# Mutating an antibody Fv against a GYD family protein

The starting design was an antibody Fv, with both its heavy chain (HC) and light chain (LC) set against a helix of the target, a GYD family protein from unclassified Betaproteobacteria. Nothing here was measured: structures and binding effects alike were computational predictions.

Target sequence: MSTFVMLTHIDPEVLRNPHSYEELERRAMDAIHAQCPQVQWKSSYAVLGPNDYVDVFEAPDNETAAKVSALIRTHGRAHSEVWAATEWAKFKHMLHEMPA

Starting Fv: VH: EVQLQESGPSLVKPSQTLSLTCSVTGDSINSNGLSWIRKFPGNKLEYMGYIRFTGSKNYHPSLKSRISITRDTSKNQHYLQLSSVTTEDTATYYCANVLGNYWGEGTLVTVSA VL: DIVLTQSPATLSVTPGDSVSLSCRASQSVDIYLHWYQQKSHESPRLLIKYTNQLNSGIPSRFSGSGSGTDFTLSINSVETEDFGMYFCQQSFSRVSTFGGGTKLEIK

Modelled complex:
């Protein structure tokens, strides 16, 4: 299982109605778990930047992570990008073992 | 692989609270969530409500005043409580994941004096 | 509530026949319409999700079509194990609902 960080920017029209927002998010999450059952959602944050959400999830491979992003676009009326990620503590361990 | 199993009393008296447990095995507690569905005599299905992995809940409006769906993530268990039951609540009760890929075996609950 | 109306209520067929089952929604559910099979003494089994997506492990003789308010489940060349109840379910609205079911029985 690999870790992915997903940044989501929601269509501004959707943001004008909080009930539409919640329904679109629900349907997108339903679709992700129905079509990508291997995915494990770890955390979600509403953020104060150019994007609206940051999500952390685990998936078995890049193809599955790409499918998650596609489902956000088709069901959530949103644009997303996905970053492969390594936990910071694990990355620090790798740096420590590099030759000096 | 996810497996779901309902448990609880098969007979409940009118005006009491029906309490059921859904035990989940496999690594799915962080999936999208769990739903409760019942099948009445006559093959009518009713979606009672769900709880998502975030803890957010939605209930059928006709049940809203009587229903509670909760979970204990440390035990991988979900719970249904339905208060003030009548004979019209006699049904087979199922737990299922939100889209229904996995269903429990169902448990018949009879409400009678 | 979105009401789902299934027709016919009962469909009698011989193994090998091809059949279509109808589900009509009282208002648009977009693509968020799913089909289940339930045999006697069994739990429901998801066949088709999101109108036309075959669920894992389901034989390819099952297919779905439609959009909006009118949906069809098709079974090409019915087999003896296909007899039982069929239900549609919408997940468009916050409160999901089921159709009344179609009984597929041997003629």
């Amino acid at each position: 299982m690999s870790t992915f960080v997903m940044l989501t920017h929601i269509d501004p029209e959707v943001l004008r109605n909080p009930h539409s927002y919640e329904e679109l998010e629900r349907r997108a999450m339903d679709a992700i778990h129905a079509q990508c059952p291997q995915v494990q959602w770890k955390s979600s944050y509403a953020v104060l930047g150019p994007n609206d959400y940051v999500d952390v999830f685990e998936a078995p491979d890049n193809e599955t992570a790409a499918k998650v992003s596609a489902l956000i676009r088709t069901h959530g009326r949103a644009h997303s990008e996905v970053w492969a990620a390594t936990e910071w503590a694990k990355f620090k361990h790798m740096l420590h073992e590099m030759p000096a | 692989e996810v497996q779901l199993q309902e448990s609880g009393p098969s007979l409940v008296k009118p005006s009491q609270t029906l309490s059921l447990t859904c035990s989940v095995t496999g690594d799915s507690i962080n999936s999208n969530g769990l739903s409760w569905i019942r099948k009445f005599p006559g093959n009518k299905l009713e979606y009672m409500g769900y709880i998502r992995f975030t803890g957010s809940k939605n209930y059928h409006p006709s049940l809203k005043s009587r229903i509670s769906i909760t979970r204990d993530t440390s035990k991988n268990q979900h719970y249904l409580q339905l208060s003030s039951v009548t004979t019209e609540d006699t049904a087979t009760y199922y737990c299922a994941n939100v889209l229904g890929n996995y269903w429990g075996e169902g448990t018949l609950v009879t409400v009678s004096a | 509530d979105i009401v789902l109306t299934q027709s016919p209520a009962t469909l009698s067929v011989t193994p090998g026949d091809s059949v279509s089952l109808s589900c009509r929604a009282s208002q648009s559910v977009d693509i968020y319409l799913h089909w289940y099979q339930q045999k006697s003494h069994e739990s429901p089994r998801l066949l088709i999700k999101y109108t036309n997506q075959l669920n894992s492990g389901i034989p390819s003789r099952f297919s779905g079509s439609g959009s909006g308010t009118d949906f069809t489940l098709s079974i090409n060349s019915v087999e003896t194990e296909d007899f039982g109840m069929y239900f549609c379910q919408q997940s468009f609205s916050r409160v999901s609902t089921f159709g009344g079911g179609t009984k597929l029985e041997i003629k």

Numbering runs sequentially along each chain, without an antibody scheme. At one end of the helix, LC R94 formed salt bridges with target E22 and E23. In the middle, HC R52 paired with target E25 and D30, while the CDR-L3 backbone hydrogen-bonded to target R26 and R27. Farther along, HC N32 and L99 rested on target H33 and A34, respectively. On the flanks, LC Y32 and Y50 met target H75, and HC F53 reached W41 on a target strand.

Each variant was built on the best design so far, called the reference, and compared with it.

## The heavy-chain loops and their neighbors

The first variant combined HC G33->R, at a glycine with no steady target contact, and HC L99->V, at the CDR-H3 leucine lying on target A34. Predicted affinity was similar to that of the reference, so the starting design stayed. HC R33 formed a salt bridge with target D30, HC V99 kept the A34 contact, and HC V98 now packed against D30. The new charge pair may have added little because HC R52 already engaged that aspartate.

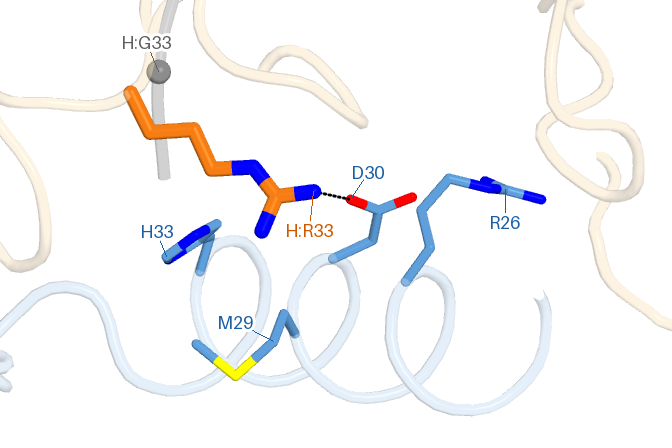
HC G33->R near target R26, M29, D30 and H33, with the old residue in gray, the new one in orange and the target in blue. Only one of the repeated predictions is pictured each time, with dashes for its possible hydrogen bonds; the text counts only contacts that most of the models share.

HC N30->S and N32->K changed two CDR-H1 asparagines, the first grazing target H33 and the second packing against it. The binder bearing them was predicted to underperform the reference. It could not be placed reliably on the target, leaving no new contacts to read. A long lysine may have fitted beside H33 less well than asparagine, but the serine could also have contributed.

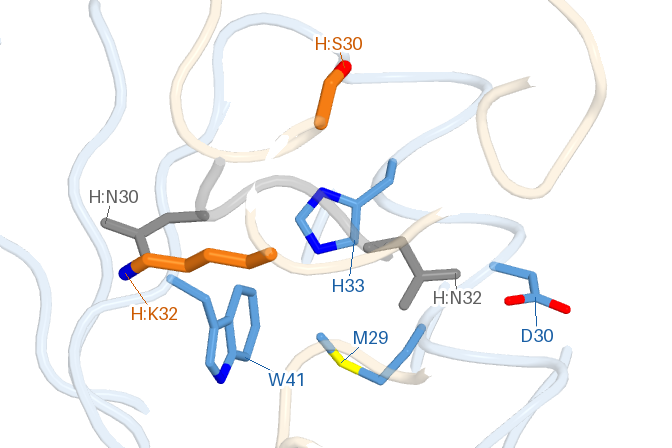
HC N32->K and N30->S overlaid on the reference pose, near target M29, D30, H33 and W41.

Next came HC N32->H, HC F53->R and LC Y50->L. The two HC residues had rested on target H33 and W41, while the tyrosine packed against target A31 and H75 and hydrogen-bonded to the A31 backbone. According to the prediction, this variant bound far worse than the reference, and its pose was uncertain. Leucine cannot supply the tyrosine's hydrogen bond, a plausible cost, though three contact sites had changed at once.

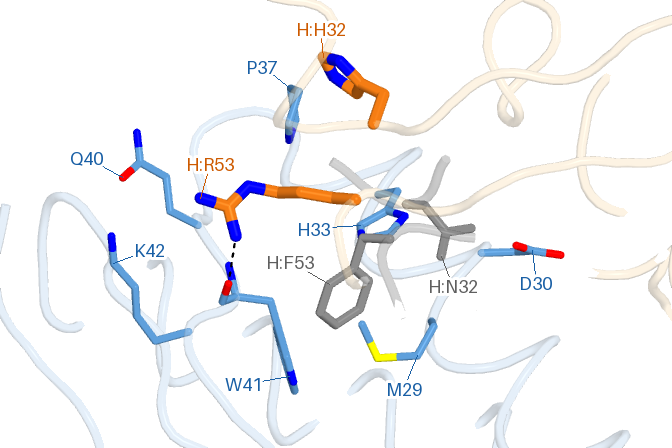
HC F53->R and N32->H with target D30, H33, P37, W41 and K42.

## Both chains along the target helix

HC R52->W replaced the arginine that bridged target E25 and D30 and lay against R26. It came with LC S91->D, whose backbone had hydrogen-bonded to that same R26. The modelled binder fell far below the reference, with no dependable placement. Tryptophan cannot pair with carboxylates as arginine does, so lost charge pairing was a likely cause, although the aspartate's share was unknown.

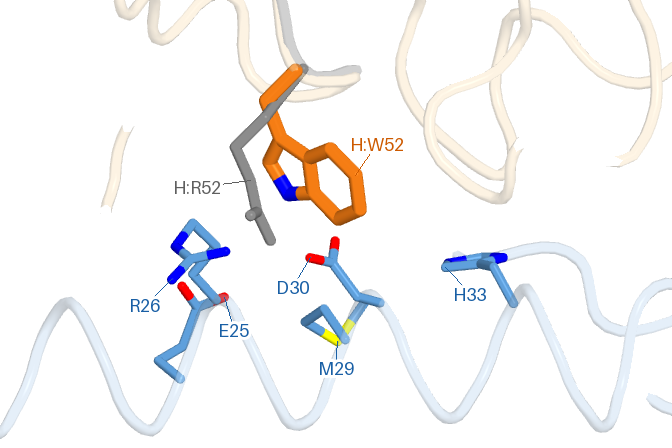
HC R52->W overlaid on the reference pose, among target E25, R26, M29, D30 and H33.

HC S31->L changed a serine that only brushed target H33, and LC Y32->S removed a ring that packed against target R27 and H75 and hydrogen-bonded to H75. As a result, predicted affinity dropped sharply, and no trustworthy pose emerged. Serine probably offered R27 neither a broad surface nor an opposite charge, and the bulkier leucine may have crowded H33.

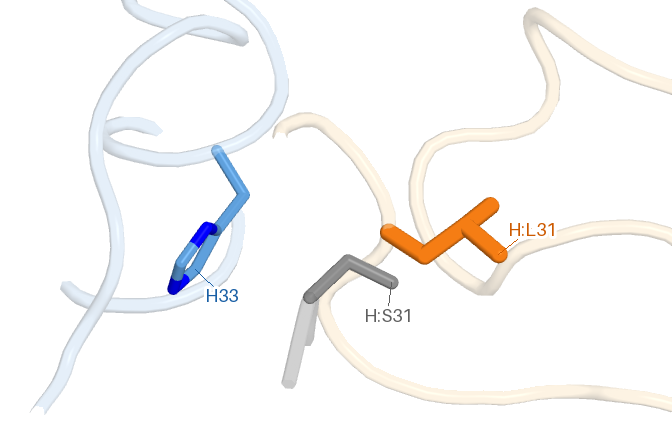
HC S31->L overlaid on the reference pose, beside target H33.

Another variant carried HC N101->H, LC Y50->I and LC S93->T. The asparagine had lightly touched target A34, the tyrosine had spanned target A31 and H75, and the serine's backbone had bonded to target R26. Computed affinity was much lower than the reference's, and the binding geometry was unresolved. This was another large loss involving an aliphatic replacement for LC Y50, which suggested, without isolating it, that the ring and hydroxyl mattered.

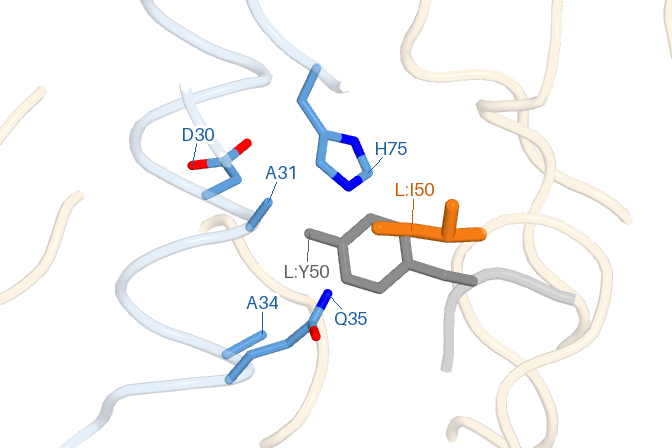
LC Y50->I with target D30, A31, A34, Q35 and H75.

HC Y50->D and LC S93->G both lay near target R26, which the HC tyrosine skimmed and the serine reached through its backbone. This binder underperformed the reference in the prediction and lacked a reliable pose. Glycine can still make backbone hydrogen bonds, but it may have loosened CDR-L3. Alternatively, the short aspartate may have left a gap where the ring had been.

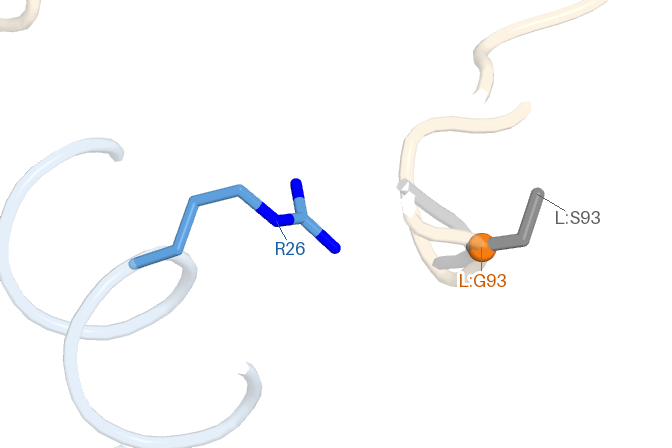
LC S93->G overlaid on the reference pose, next to target R26.

## CDR-H3, CDR-L1 and the charged end of the helix

HC L99->V, at the leucine on target A34, was tried again, now with LC D30->E, at a position with no steady target contact. This variant was predicted to bind better and became the reference. HC V99 packed against both H33 and A34 of the target, while LC E30 still made no lasting contact. The compact valine may have fitted the helix more closely, but it had brought no gain alongside HC G33->R, so it could not take sole credit.

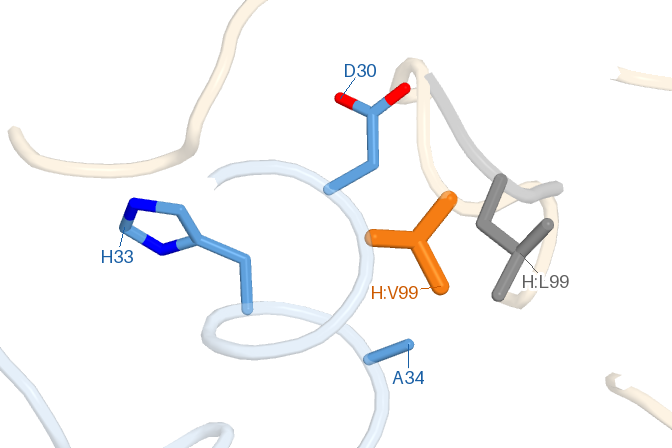
HC L99->V against target D30, H33 and A34.

LC Y32->L took away the tyrosine on target R27 and H75, and LC R94->T took away an arginine that packed and paired with target E23. In the model, the binder did far worse than the reference and could not be positioned with confidence. Neither replacement carried a charge or a polar ring, so both sites may have lost suitable partners together.

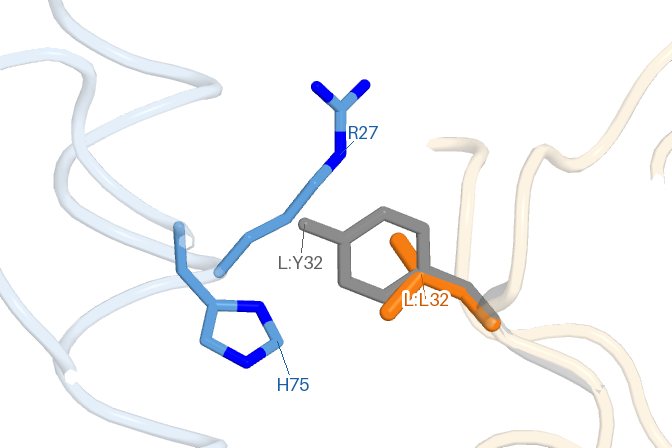
LC Y32->L overlaid on the reference pose, near target R27 and H75.

HC N32->K and G33->R returned together, joined by LC S93->L. The asparagine had rested on target H33, the glycine had no steady partner, and the serine's backbone had bonded to target R26. Predicted affinity decreased, so the reference stood. HC K32 hydrogen-bonded to the target P37 backbone, LC L93 kept the R26 bond, and LC R94 added contacts with target E23 and R26. However, HC R33 paired with target D30 while HC R52 lost that bridge, and HC V99 lost target H33. The new contacts seemed partly to displace existing ones.

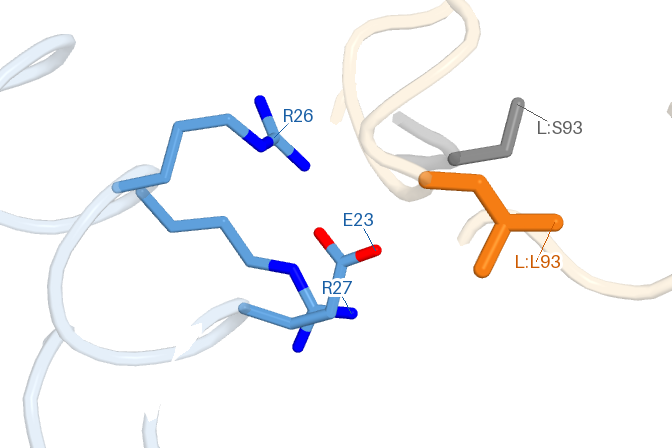
LC S93->L with target E23, R26 and R27.

The next variant had HC N58->K, HC V98->R and LC R94->H. The asparagine had no steady contact, the valine just grazed target D30, and the arginine paired with target E23. Predicted affinity was higher, and this became the reference. HC K58 formed a salt bridge with target E22, and HC R98 formed one with target D30 despite sitting near the like-charged R26. LC H94 packed against target E22, E23 and R26, hydrogen-bonding to R26. HC R52 gave up its D30 and R26 contacts. Giving separate acids their own basic partners may have helped, though no mutation was tested alone.

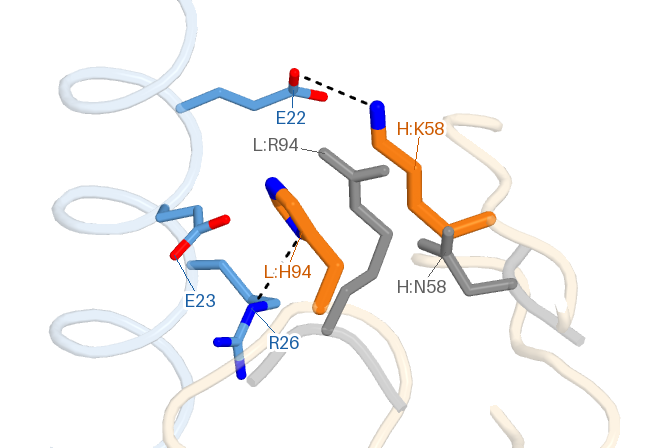
LC R94->H and HC N58->K around target E22, E23 and R26.

## The aromatic contacts and the rim

HC Y50->R, HC F53->Y and LC F92->L altered rings lying on target R26, W41 and R27, respectively. The LC F92 backbone also bonded to both of those arginines. This binder was predicted to underperform the reference by a wide margin, with no convincing pose. Another positive charge near target R26, already close to HC R98, could have been repulsive, and leucine may have covered R27 less well than phenylalanine.

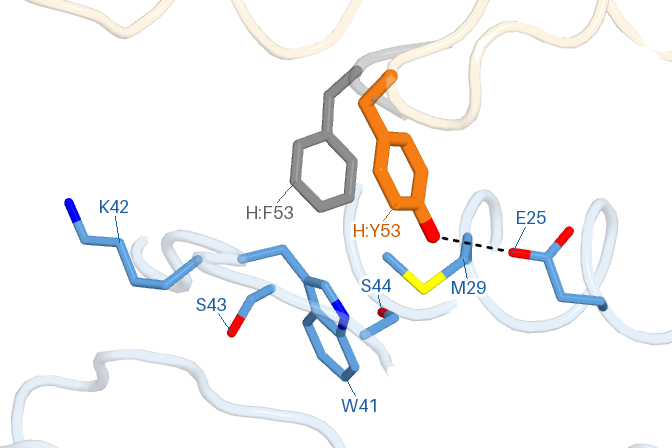
HC F53->Y with target E25, M29, W41, K42 and S43.

LC Y32->D again changed the tyrosine on target R27 and H75, while LC K49->I replaced a framework lysine bonded to the target A34 backbone. The prediction had this variant binding about as well as the reference, which was kept. LC D32 and E30 both formed salt bridges with target R27, and LC I49 packed against A34. LC Y50 gained target Q35, HC R52 replaced HC Y50 against target R26, and LC F92 lost its backbone bond to R27. Charge pairing apparently compensated for the ring, which serine and leucine could not have done.

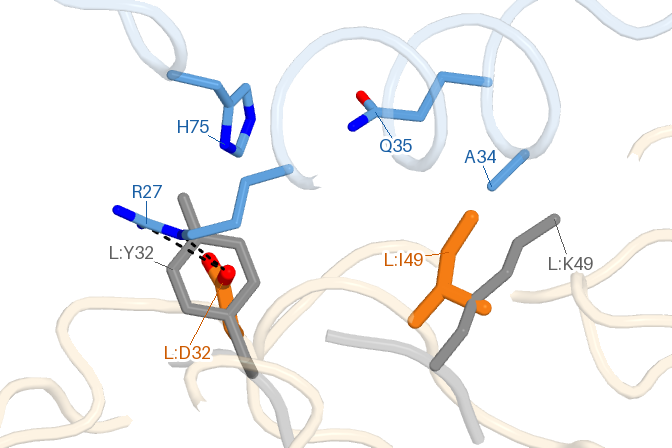
LC Y32->D and K49->I with target R27, A34, Q35 and H75.

HC K58->R changed the partner of target E22, and LC Q53->H changed a residue that scarcely reached target Q35. The modelled binder performed like the reference and was not carried forward. HC R58 preserved the salt bridge, and LC H53 made no steady contact. Either basic side chain seemed adequate opposite E22.

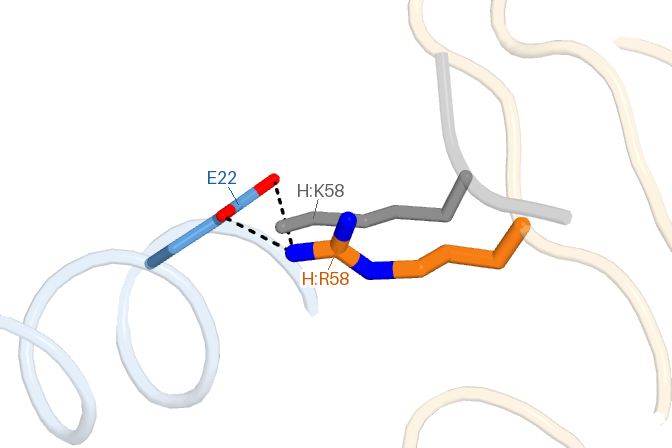
HC K58->R facing target E22.

HC N32->R replaced an asparagine that lay on target H33 and by now hydrogen-bonded to target D30, while HC F53->G removed the ring on target W41. Predicted affinity held, leaving the reference unchanged. HC R32 bonded to the target P37 backbone, and HC G53 had no steady contact. The ring was thus dispensable in this combination. The P37 bond may have compensated, although lysine had made it too in a variant that lost ground.

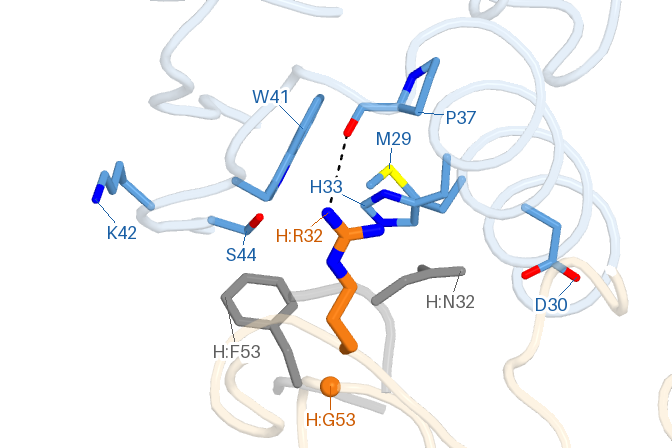
HC N32->R and F53->G with target D30, H33, P37, W41 and K42.

HC N101->Q and LC S96->D changed two residues that had no steady target contact in the reference. Computed affinity was higher, and both were kept. HC Q101 still had no steady partner, and LC D96 only grazed target R26. Elsewhere, HC S31 gained packing against target Q40 and W41, and HC F53 reached target K42. LC S93 lost its R26 bond, and LC H94 stopped packing against target E22 and E23. The aspartate may have eased the positive charge around R26, but direct contacts did not explain the gain.

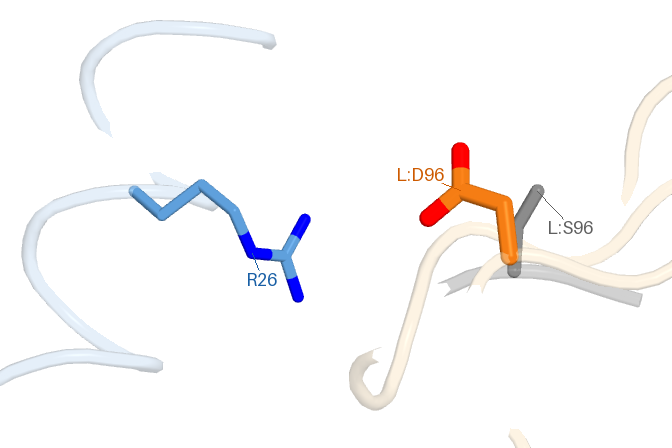
LC S96->D near target R26.

## The resulting interface

That variant was the best overall, carrying HC N58->K, V98->R, L99->V and N101->Q with LC D30->E, R94->H and S96->D. It was predicted to bind far better than the starting design, with moderate confidence in its interface.

Final Fv: VH: EVQLQESGPSLVKPSQTLSLTCSVTGDSINSNGLSWIRKFPGNKLEYMGYIRFTGSKKYHPSLKSRISITRDTSKNQHYLQLSSVTTEDTATYYCANRVGQYWGEGTLVTVSA VL: DIVLTQSPATLSVTPGDSVSLSCRASQSVEIYLHWYQQKSHESPRLLIKYTNQLNSGIPSRFSGSGSGTDFTLSINSVETEDFGMYFCQQSFSHVDTFGGGTKLEIK

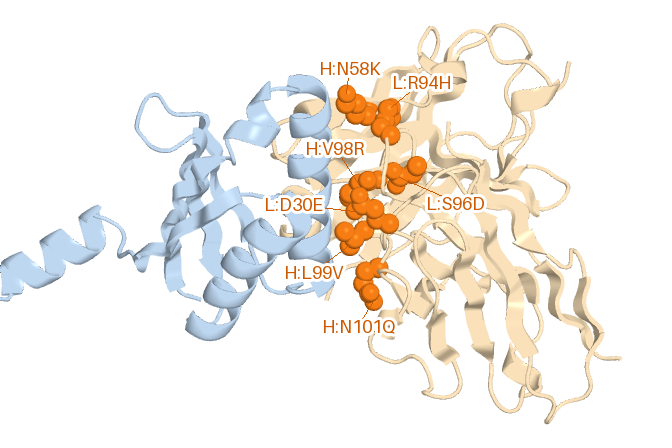
The whole final complex, with the target in pale blue, the binder in pale orange and the side chains that differ from the start as orange spheres.

## What this target wants from a binder

Mutations always came in groups, so these preferences were inferred. The predictions favored a separate basic partner for each of three target acids: lysine or arginine at HC 58 for E22, HC R52 for E25, and HC R98 for D30. They also favored a compact hydrophobe at HC 99 against target H33 and A34, and small polar residues at HC 31 and 32 beside H33.

On the LC, they favored tyrosine at 50 for target A31 and H75, and tyrosine or aspartate at 32 for target R27. The backbone of LC S91 and F92 held target R26 and R27, with histidine at LC 94 beside target E23. HC Y50 covered target R26, while HC F53 on the target strand appeared less essential.

The changes to avoid were those that recurred in predicted losses: aliphatic residues at LC 50, serine or leucine at LC 32, lysine at HC 32, and replacements of LC S93. The predictions also argued against removing HC R52, or counting on an extra salt bridge to an acid that already had a partner.